# Shaping a nanobody against CutA

The starting design is a nanobody that sits against the divalent-cation tolerance protein CutA, with CDR2 on a helical patch, CDR1 on an adjoining loop, and CDR3 reaching along that loop to nearby strands.

Target: MELMQDESPDRLVCVQVTYADAKLARAVAKEIVEKRLAACVHQVRISSTYVWEGKVEEEAEHLLTAKTTMLRARDLETFIRANHPYDEPEFLVLPADAASEGYAKWVRESVA

Starting nanobody: QVQLQESGGGLVQAGGSLRLSCTTSGLTSNLWLYSWFRQAPGEEREFVGAIRRTFDLTDYADSVKGRFTISRDNAKNTFYLQMNSLKTEDTAVYYCAARGRRSRGERDEYDYWGQGTQVTVSS

Computed backbone of the complex, before any changes:
């Protein structure tokens, strides 16, 4: 098990971003991996609840969780903002406290 | 302000082909989704297909899948509907539409519409 330092550029992170459009979400996930912006992207269908114009709304969306490094998360944000239908898309970076050594090595090599 | 103008409609025999164009003008930099709709007399307007700015991903109505193709030429601010293997049931007024980026929760409506172009498929 590798314990990770705060703010290290090679620290592993999960990045969360959502799309309403399933086909677009799948294409974005593929492109993220192909561009080496993440080692892996999970896609999960979700139900989102939020307030819009004073009313509680519910929408089916697709959550992408990308496994990458802190440094690559910066590049990933640039890519997502250029390729997202929302003007203010969800983009949330969740740093890992620890990871198995083999997994961390694989993630870093995949985004090198 | 964005304006859309269709062209390329007309009369064509069944089995034939026709290409429609939609020229966009004005403040087009925020456009994100480009679509074609059609409306036959006495019927509701129906979705034909769309192309997204991102990766030029397309979607088509089942009734036209495999026969119609949507494409974009960003340099000309124009998107197209190539219609092949036309059938008499494809007879309709065809409209182009476009939508910009939106906020989460914003209604799924098109911001801009063209005036329509008639396509008539004769047997």
């Amino acid at each position: 098990m590798e314990l990770m330092q705060d703010e290290s550029p090679d620290r592993l992170v999960c990045v969360q971003v959502t799309y309403a459009d399933a086909k677009l979400a799948r294409a974005v996930a593929k492109e993220i991996v192909e561009k080496r912006l993440a080692a892996c992207v999970h896609q999960v269908r979700i139900s989102s609840t939020y307030v819009w114009e004073g009313k509680v709304e519910e929408e089916a969306e697709h959550l992408l969780t990308a496994k990458t490094t802190m440094l690559r998360a910066r590049d990933l944000e640039t890519f997502i903002r250029a390729n997202h239908p929302y003007d203010e898309p969800e983009f949330l970076v969740l740093p890992a406290d620890a990871a198995s050594e083999g997994y961390a090595k694989w993630v870093r090599e995949s985004v090198a | 302000q964005v304006q859309l103008q269709e062209s390329g409609g007309g009369l064509v025999q069944a089995g034939g082909s026709l290409r429609l164009s939609c020229t966009t003008s004005g403040l087009t930099s925020n456009l994100w989704l480009y679509s074609w709709f059609r409306q036959a007399p006495g019927e509701e307007r129906e979705f034909v297909g769309a192309i997204r700015r991102t990766f030029d991903l397309t979607d088509y109505a089942d009734s036209v899948k495999g026969r119609f193709t949507i494409s974009r030429d960003n340099a000309k601010n124009t998107f197209y509907l190539q219609m092949n293997s036309l059938k008499t049931e494809d007879t309709a007024v065809y409209y182009c539409a476009a939508r910009g980026r939106r906020s989460r929760g914003e209604r799924d409506e098109y911001d801009y519409w063209g005036q329509g172009t008639q396509v008539t498929v004769s047997s």

Every structure and outcome here is computed, with nothing measured in a lab. Numbering runs sequentially along each chain rather than following an antibody scheme. Each design edits the running best nanobody, and only favored designs are carried forward.

## 1. R101W+R104Y

Q: In CDR3, R101 hydrogen-bonds to the backbone of target R81 and H84, while R104 forms a salt bridge with target E61. What if both become aromatic?

A: Predicted binding is much weaker, with no reliable placement on CutA. Losing two positively charged hydrogen-bond donors is a likely cause.

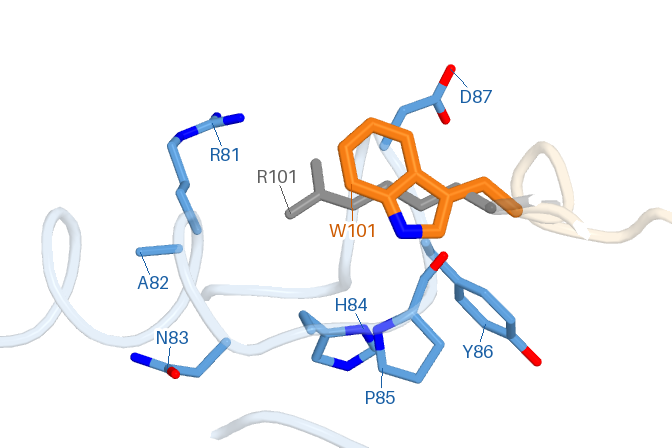
R101W beside target residues R81 to D87, with the old side chain gray, the new one orange and the target blue. Only one of the repeated predictions is pictured each time, with dashes for its possible hydrogen bonds; the discussion ignores those that don't recur across predictions.

## 2. T58N+R107P

Q: T58 in CDR2 hydrogen-bonds through its backbone to target K23, while R107 in CDR3 has no steady contact. How do asparagine and proline fare?

A: The pair is predicted to be beneficial and becomes the running best. N58 keeps the backbone bond, and P107 gains no steady contact. Binder F55 picks up target L24 and N83, while binder T54 loses its packing against L24. Proline may stiffen CDR3, but neither edit is tested alone.

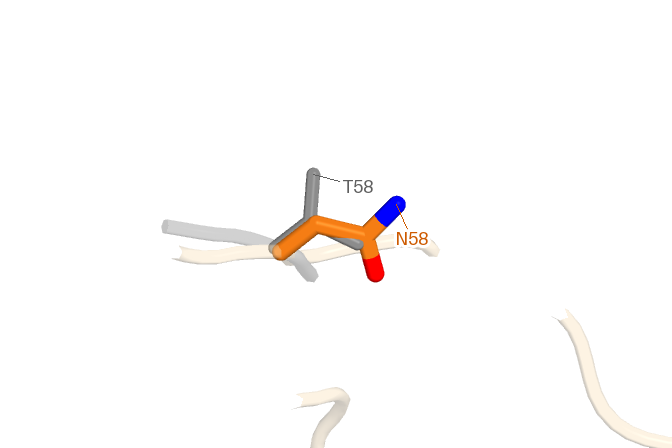
T58N, with no target residue near enough to draw.

## 3. T54N+G105V

Q: T54 in CDR2 only grazes target L24, A82 and N83, while the backbone of G105 in CDR3 hydrogen-bonds to target W52. What do larger residues do?

A: They are strongly disfavored by the calculation, leaving the binding position uncertain. Valine may crowd the target or restrict a bend that glycine allows.

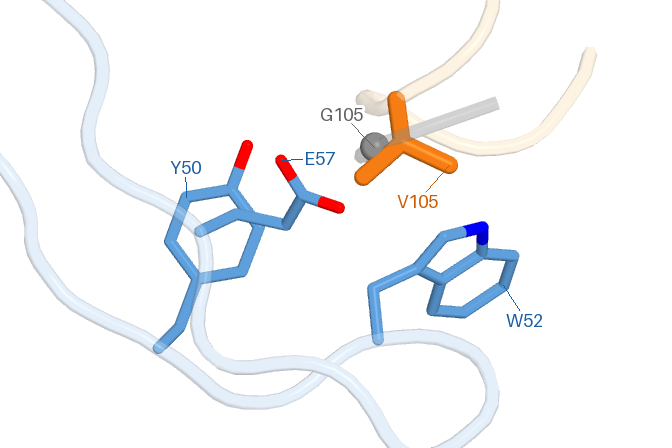
G105V near target Y50, W52 and E57.

## 4. R52N+N58W+R104F

Q: In CDR2, R52 pairs with target D21, and N58 bonds to target K23. Binder R104 now pairs with target E61 and E90. What happens when all three change?

A: The edits are expected to hurt badly, and no clear complex emerges. Neither asparagine nor phenylalanine can form the arginines' salt bridges, which may explain it.

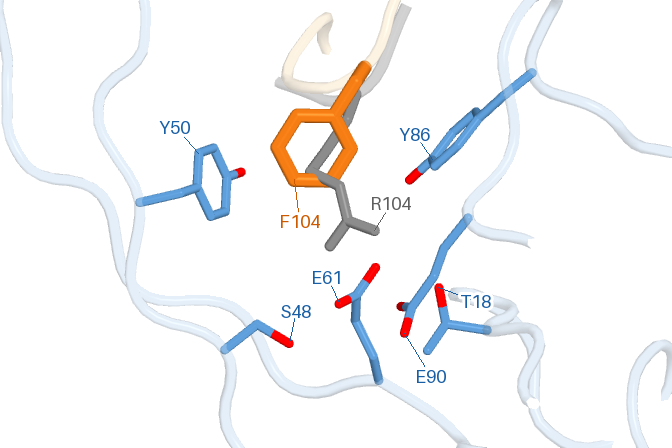
R104F among target T18, Y50, E61, Y86 and E90.

## 5. R101K+R102K+G105P

Q: Binder R101 bonds to the target loop's backbone, R102 pairs backbone to backbone with target P85 and D87, and G105 holds target W52. What do two lysines and a proline bring?

A: Much weaker predicted binding, without a dependable pose. Lysine keeps the charge but lacks arginine's broad hydrogen-bonding group, and proline removes a backbone NH. Either could matter.

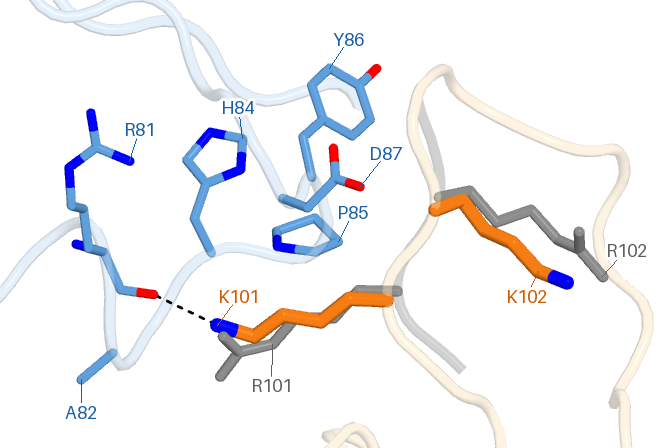
R101K+R102K beside target H84, P85, Y86 and D87.

## 6. D59E+R104N

Q: D59 in CDR2 forms a salt bridge with target K23. Binder R104, besides its salt bridges, hydrogen-bonds to target T18 and rests against Y50 and Y86. What if the first lengthens and the second shortens?

A: The calculation heavily disfavors this and cannot place the binder reliably. Glutamate preserves its site's charge, so the lost arginine is the likelier, though unproven, cause.

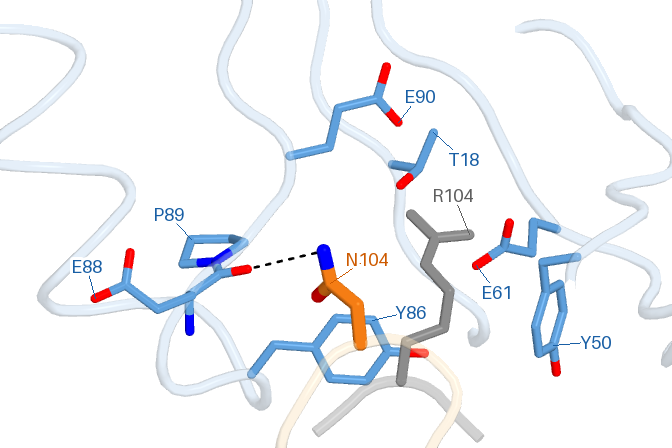
R104N among target T18, Y50, E61, Y86 and E90.

## 7. N30S+D59Y+R101Y

Q: N30 in CDR1 brushes target D87, binder D59 pairs with target K23, and binder R101 grips the target loop. How do a serine and two tyrosines compare?

A: They are predicted to be highly deleterious, with the new contacts unresolved. Tyrosine probably cannot replace either charged side chain.

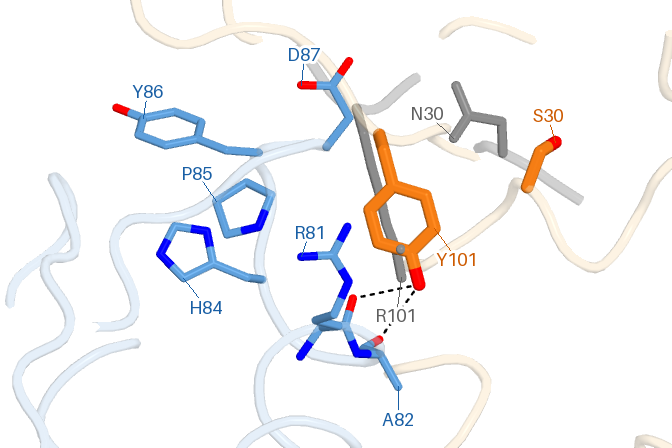
R101Y+N30S near target R81, H84, P85 and D87.

## 8. R101Y+R102Y+R104F

Q: Binder R101 and R102 bond to the target backbone, and R104 reaches target E61 and E90. What if rings replace all three?

A: Predicted binding is far weaker, and the pose is uncertain. Although this surface has aromatic residues, its acids and backbone carbonyls plausibly suit arginine better.

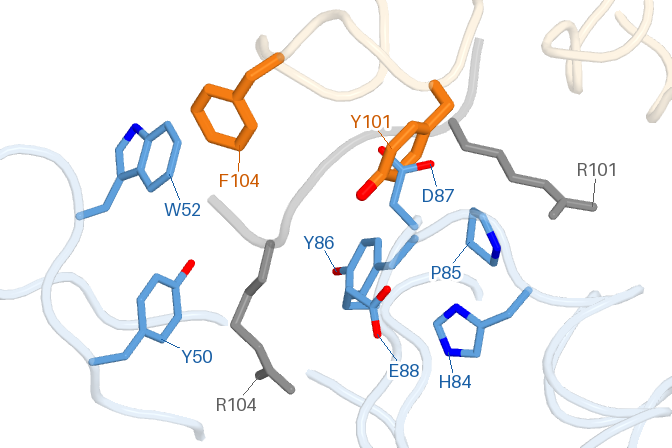
R104F+R101Y laid onto the earlier design's pose, near target Y50, W52, P85 and Y86.

## 9. W32M+T54I+R104D

Q: W32 in CDR1 lies against target L24, N83, H84 and P85. Binder T54 skims that patch, and R104 pairs with two target glutamates. What follows from replacing them?

A: The set is expected to hurt greatly and gives no trustworthy pose. Aspartate may repel the glutamates, and methionine lacks tryptophan's broad packing face.

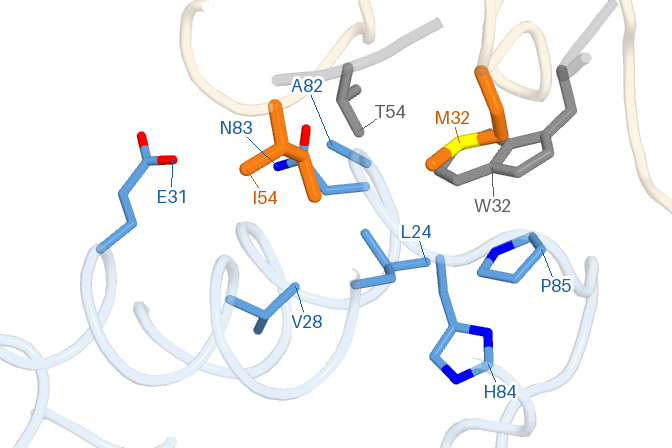
W32M+T54I near target L24, N83, H84 and P85.

## 10. R101V+R102V

Q: Binder R101 bonds to the backbone of target R81, A82 and H84, and R102 to that of P85 and D87. Do valines suit this stretch?

A: They are sharply disfavored by the calculation, which finds no convincing fit. Valine cannot supply R101's side-chain hydrogen bonds, a plausible reason.

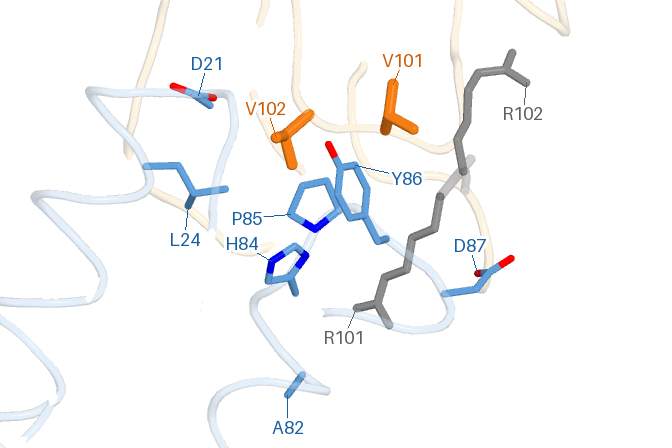
R101V+R102V superimposed on the earlier pose, near target A82, H84, P85 and D87.

## 11. T54I+G105P

Q: Binder T54 lightly contacts target L24, A82 and N83, and G105 bonds to target W52. What do isoleucine and proline do here?

A: They are predicted to be very deleterious, with no settled placement. Proline may disrupt the backbone bond, though isoleucine's bulk could contribute.

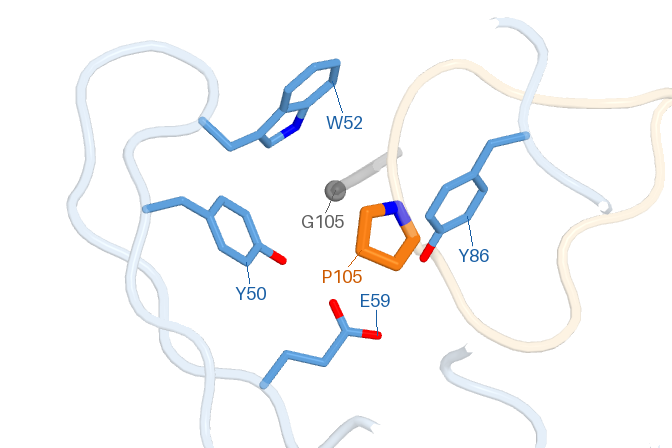
G105P laid onto the earlier pose, near target Y50, W52, E59 and Y86.

## 12. T54S+D56G+N58T

Q: In CDR2, T54 grazes target N83, D56 has no steady contact, and N58 bonds to target K23. What if the first two shrink and the third reverts?

A: Predicted binding is much stronger, making this the running best. S54 hydrogen-bonds to target N83 and packs against it, while T58 keeps the backbone bond. Glycine may ease the turn so that serine fits closely, but the credit belongs to the set.

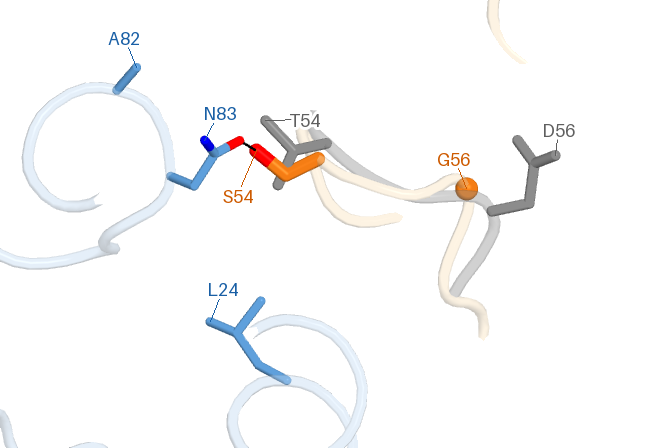
T54S+D56G beside target L24, A82 and N83.

## 13. L57A+G105V

Q: L57 in CDR2 rests on target L24 and A27, and binder G105 bonds to target W52. What if one shrinks while the other grows?

A: This is expected to hurt severely, and the binder's position becomes unclear. Alanine probably gives up hydrophobic contact, while valine may distort CDR3.

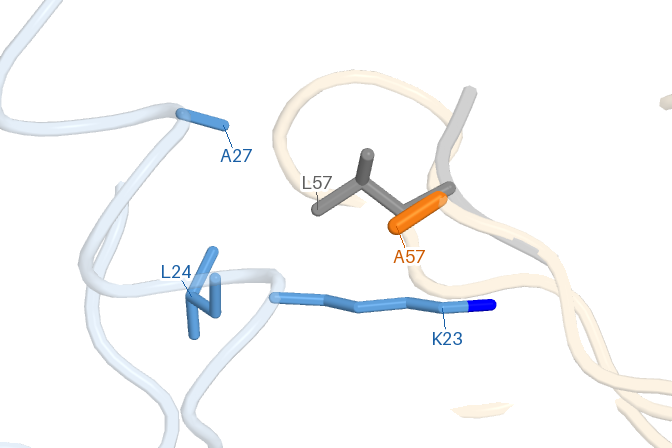
L57A overlaid on the earlier pose, beside target K23, L24 and A27.

## 14. S54T+L57Y+G105S

Q: Binder S54, L57 and G105 contact target N83, the L24/A27 patch and W52, respectively. How does enlarging each play out?

A: The calculation strongly disfavors it. Crowding is possible, but there are no reliable contacts to show where.

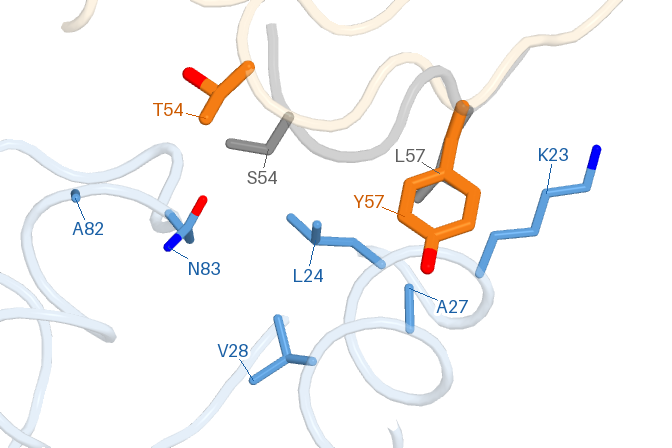
L57Y+S54T laid onto the earlier pose, near target L24, A27 and N83.

## 15. R101Y+G105S+P107S

Q: Binder R101 now bonds to the backbone of target A82 and H84. G105 bonds to target W52, which binder P107 just brushes. What do a tyrosine and two serines change?

A: Predicted binding becomes far weaker, with no well-defined complex. Lost arginine bonds or an altered CDR3 shape could be responsible.

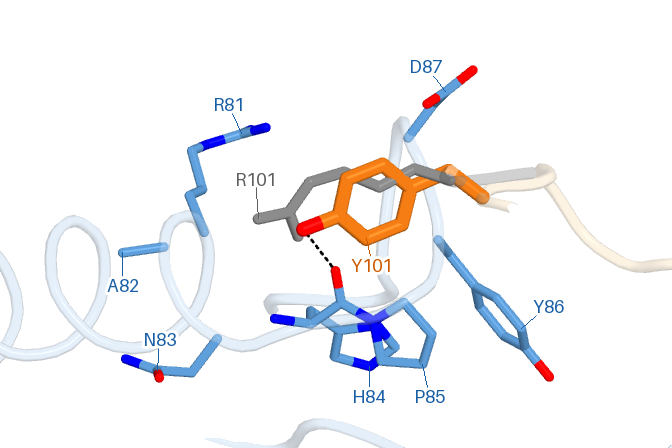
R101Y alongside target residues R81 to D87.

## 16. S54Y+S103R+G105A

Q: Binder S54 bonds to target N83, while S103 and G105 in CDR3 both contact target W52. What comes of adding bulk at all three?

A: The edits are predicted to be strongly deleterious and yield no credible pose. These sites may have room only for small residues.

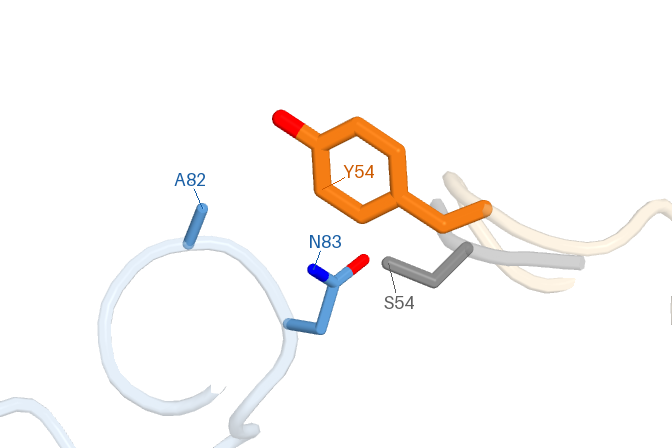
S54Y beside target A82 and N83.

## What CutA wants from a binder

The overall best is design 12, which differs from the start by T54S+D56G+R107P. Its predicted binding is much stronger than the start's, though confidence in the modelled interface is only moderate.

Final nanobody: QVQLQESGGGLVQAGGSLRLSCTTSGLTSNLWLYSWFRQAPGEEREFVGAIRRSFGLTDYADSVKGRFTISRDNAKNTFYLQMNSLKTEDTAVYYCAARGRRSRGEPDEYDYWGQGTQVTVSS

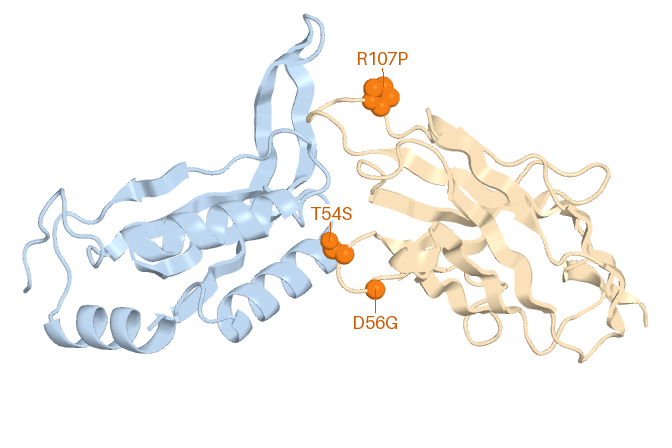
The whole final complex, with the target pale blue, the binder pale orange and side chains that differ from the start as orange spheres.

In CDR3, the predictions favor arginine at 101 for the target loop's backbone and at 104 for target E61 and E90. Binder R102 adds backbone pairing, while S103, G105 and E106 meet target W52.

Around the target helices, they favor hydrophobic packing from binder W32, F55 and L57, flanked by salt bridges from binder R52 to target D21 and binder D59 to target K23. The favored binder also has a small hydrogen-bonding serine at 54, glycine at 56 and proline at 107. Position 58 bonds through its backbone with either threonine or asparagine.

The predictions argue against replacing the interface arginines, giving position 105 a side chain, or adding bulk at 54. Because every design combines edits, these single-position preferences remain inferences.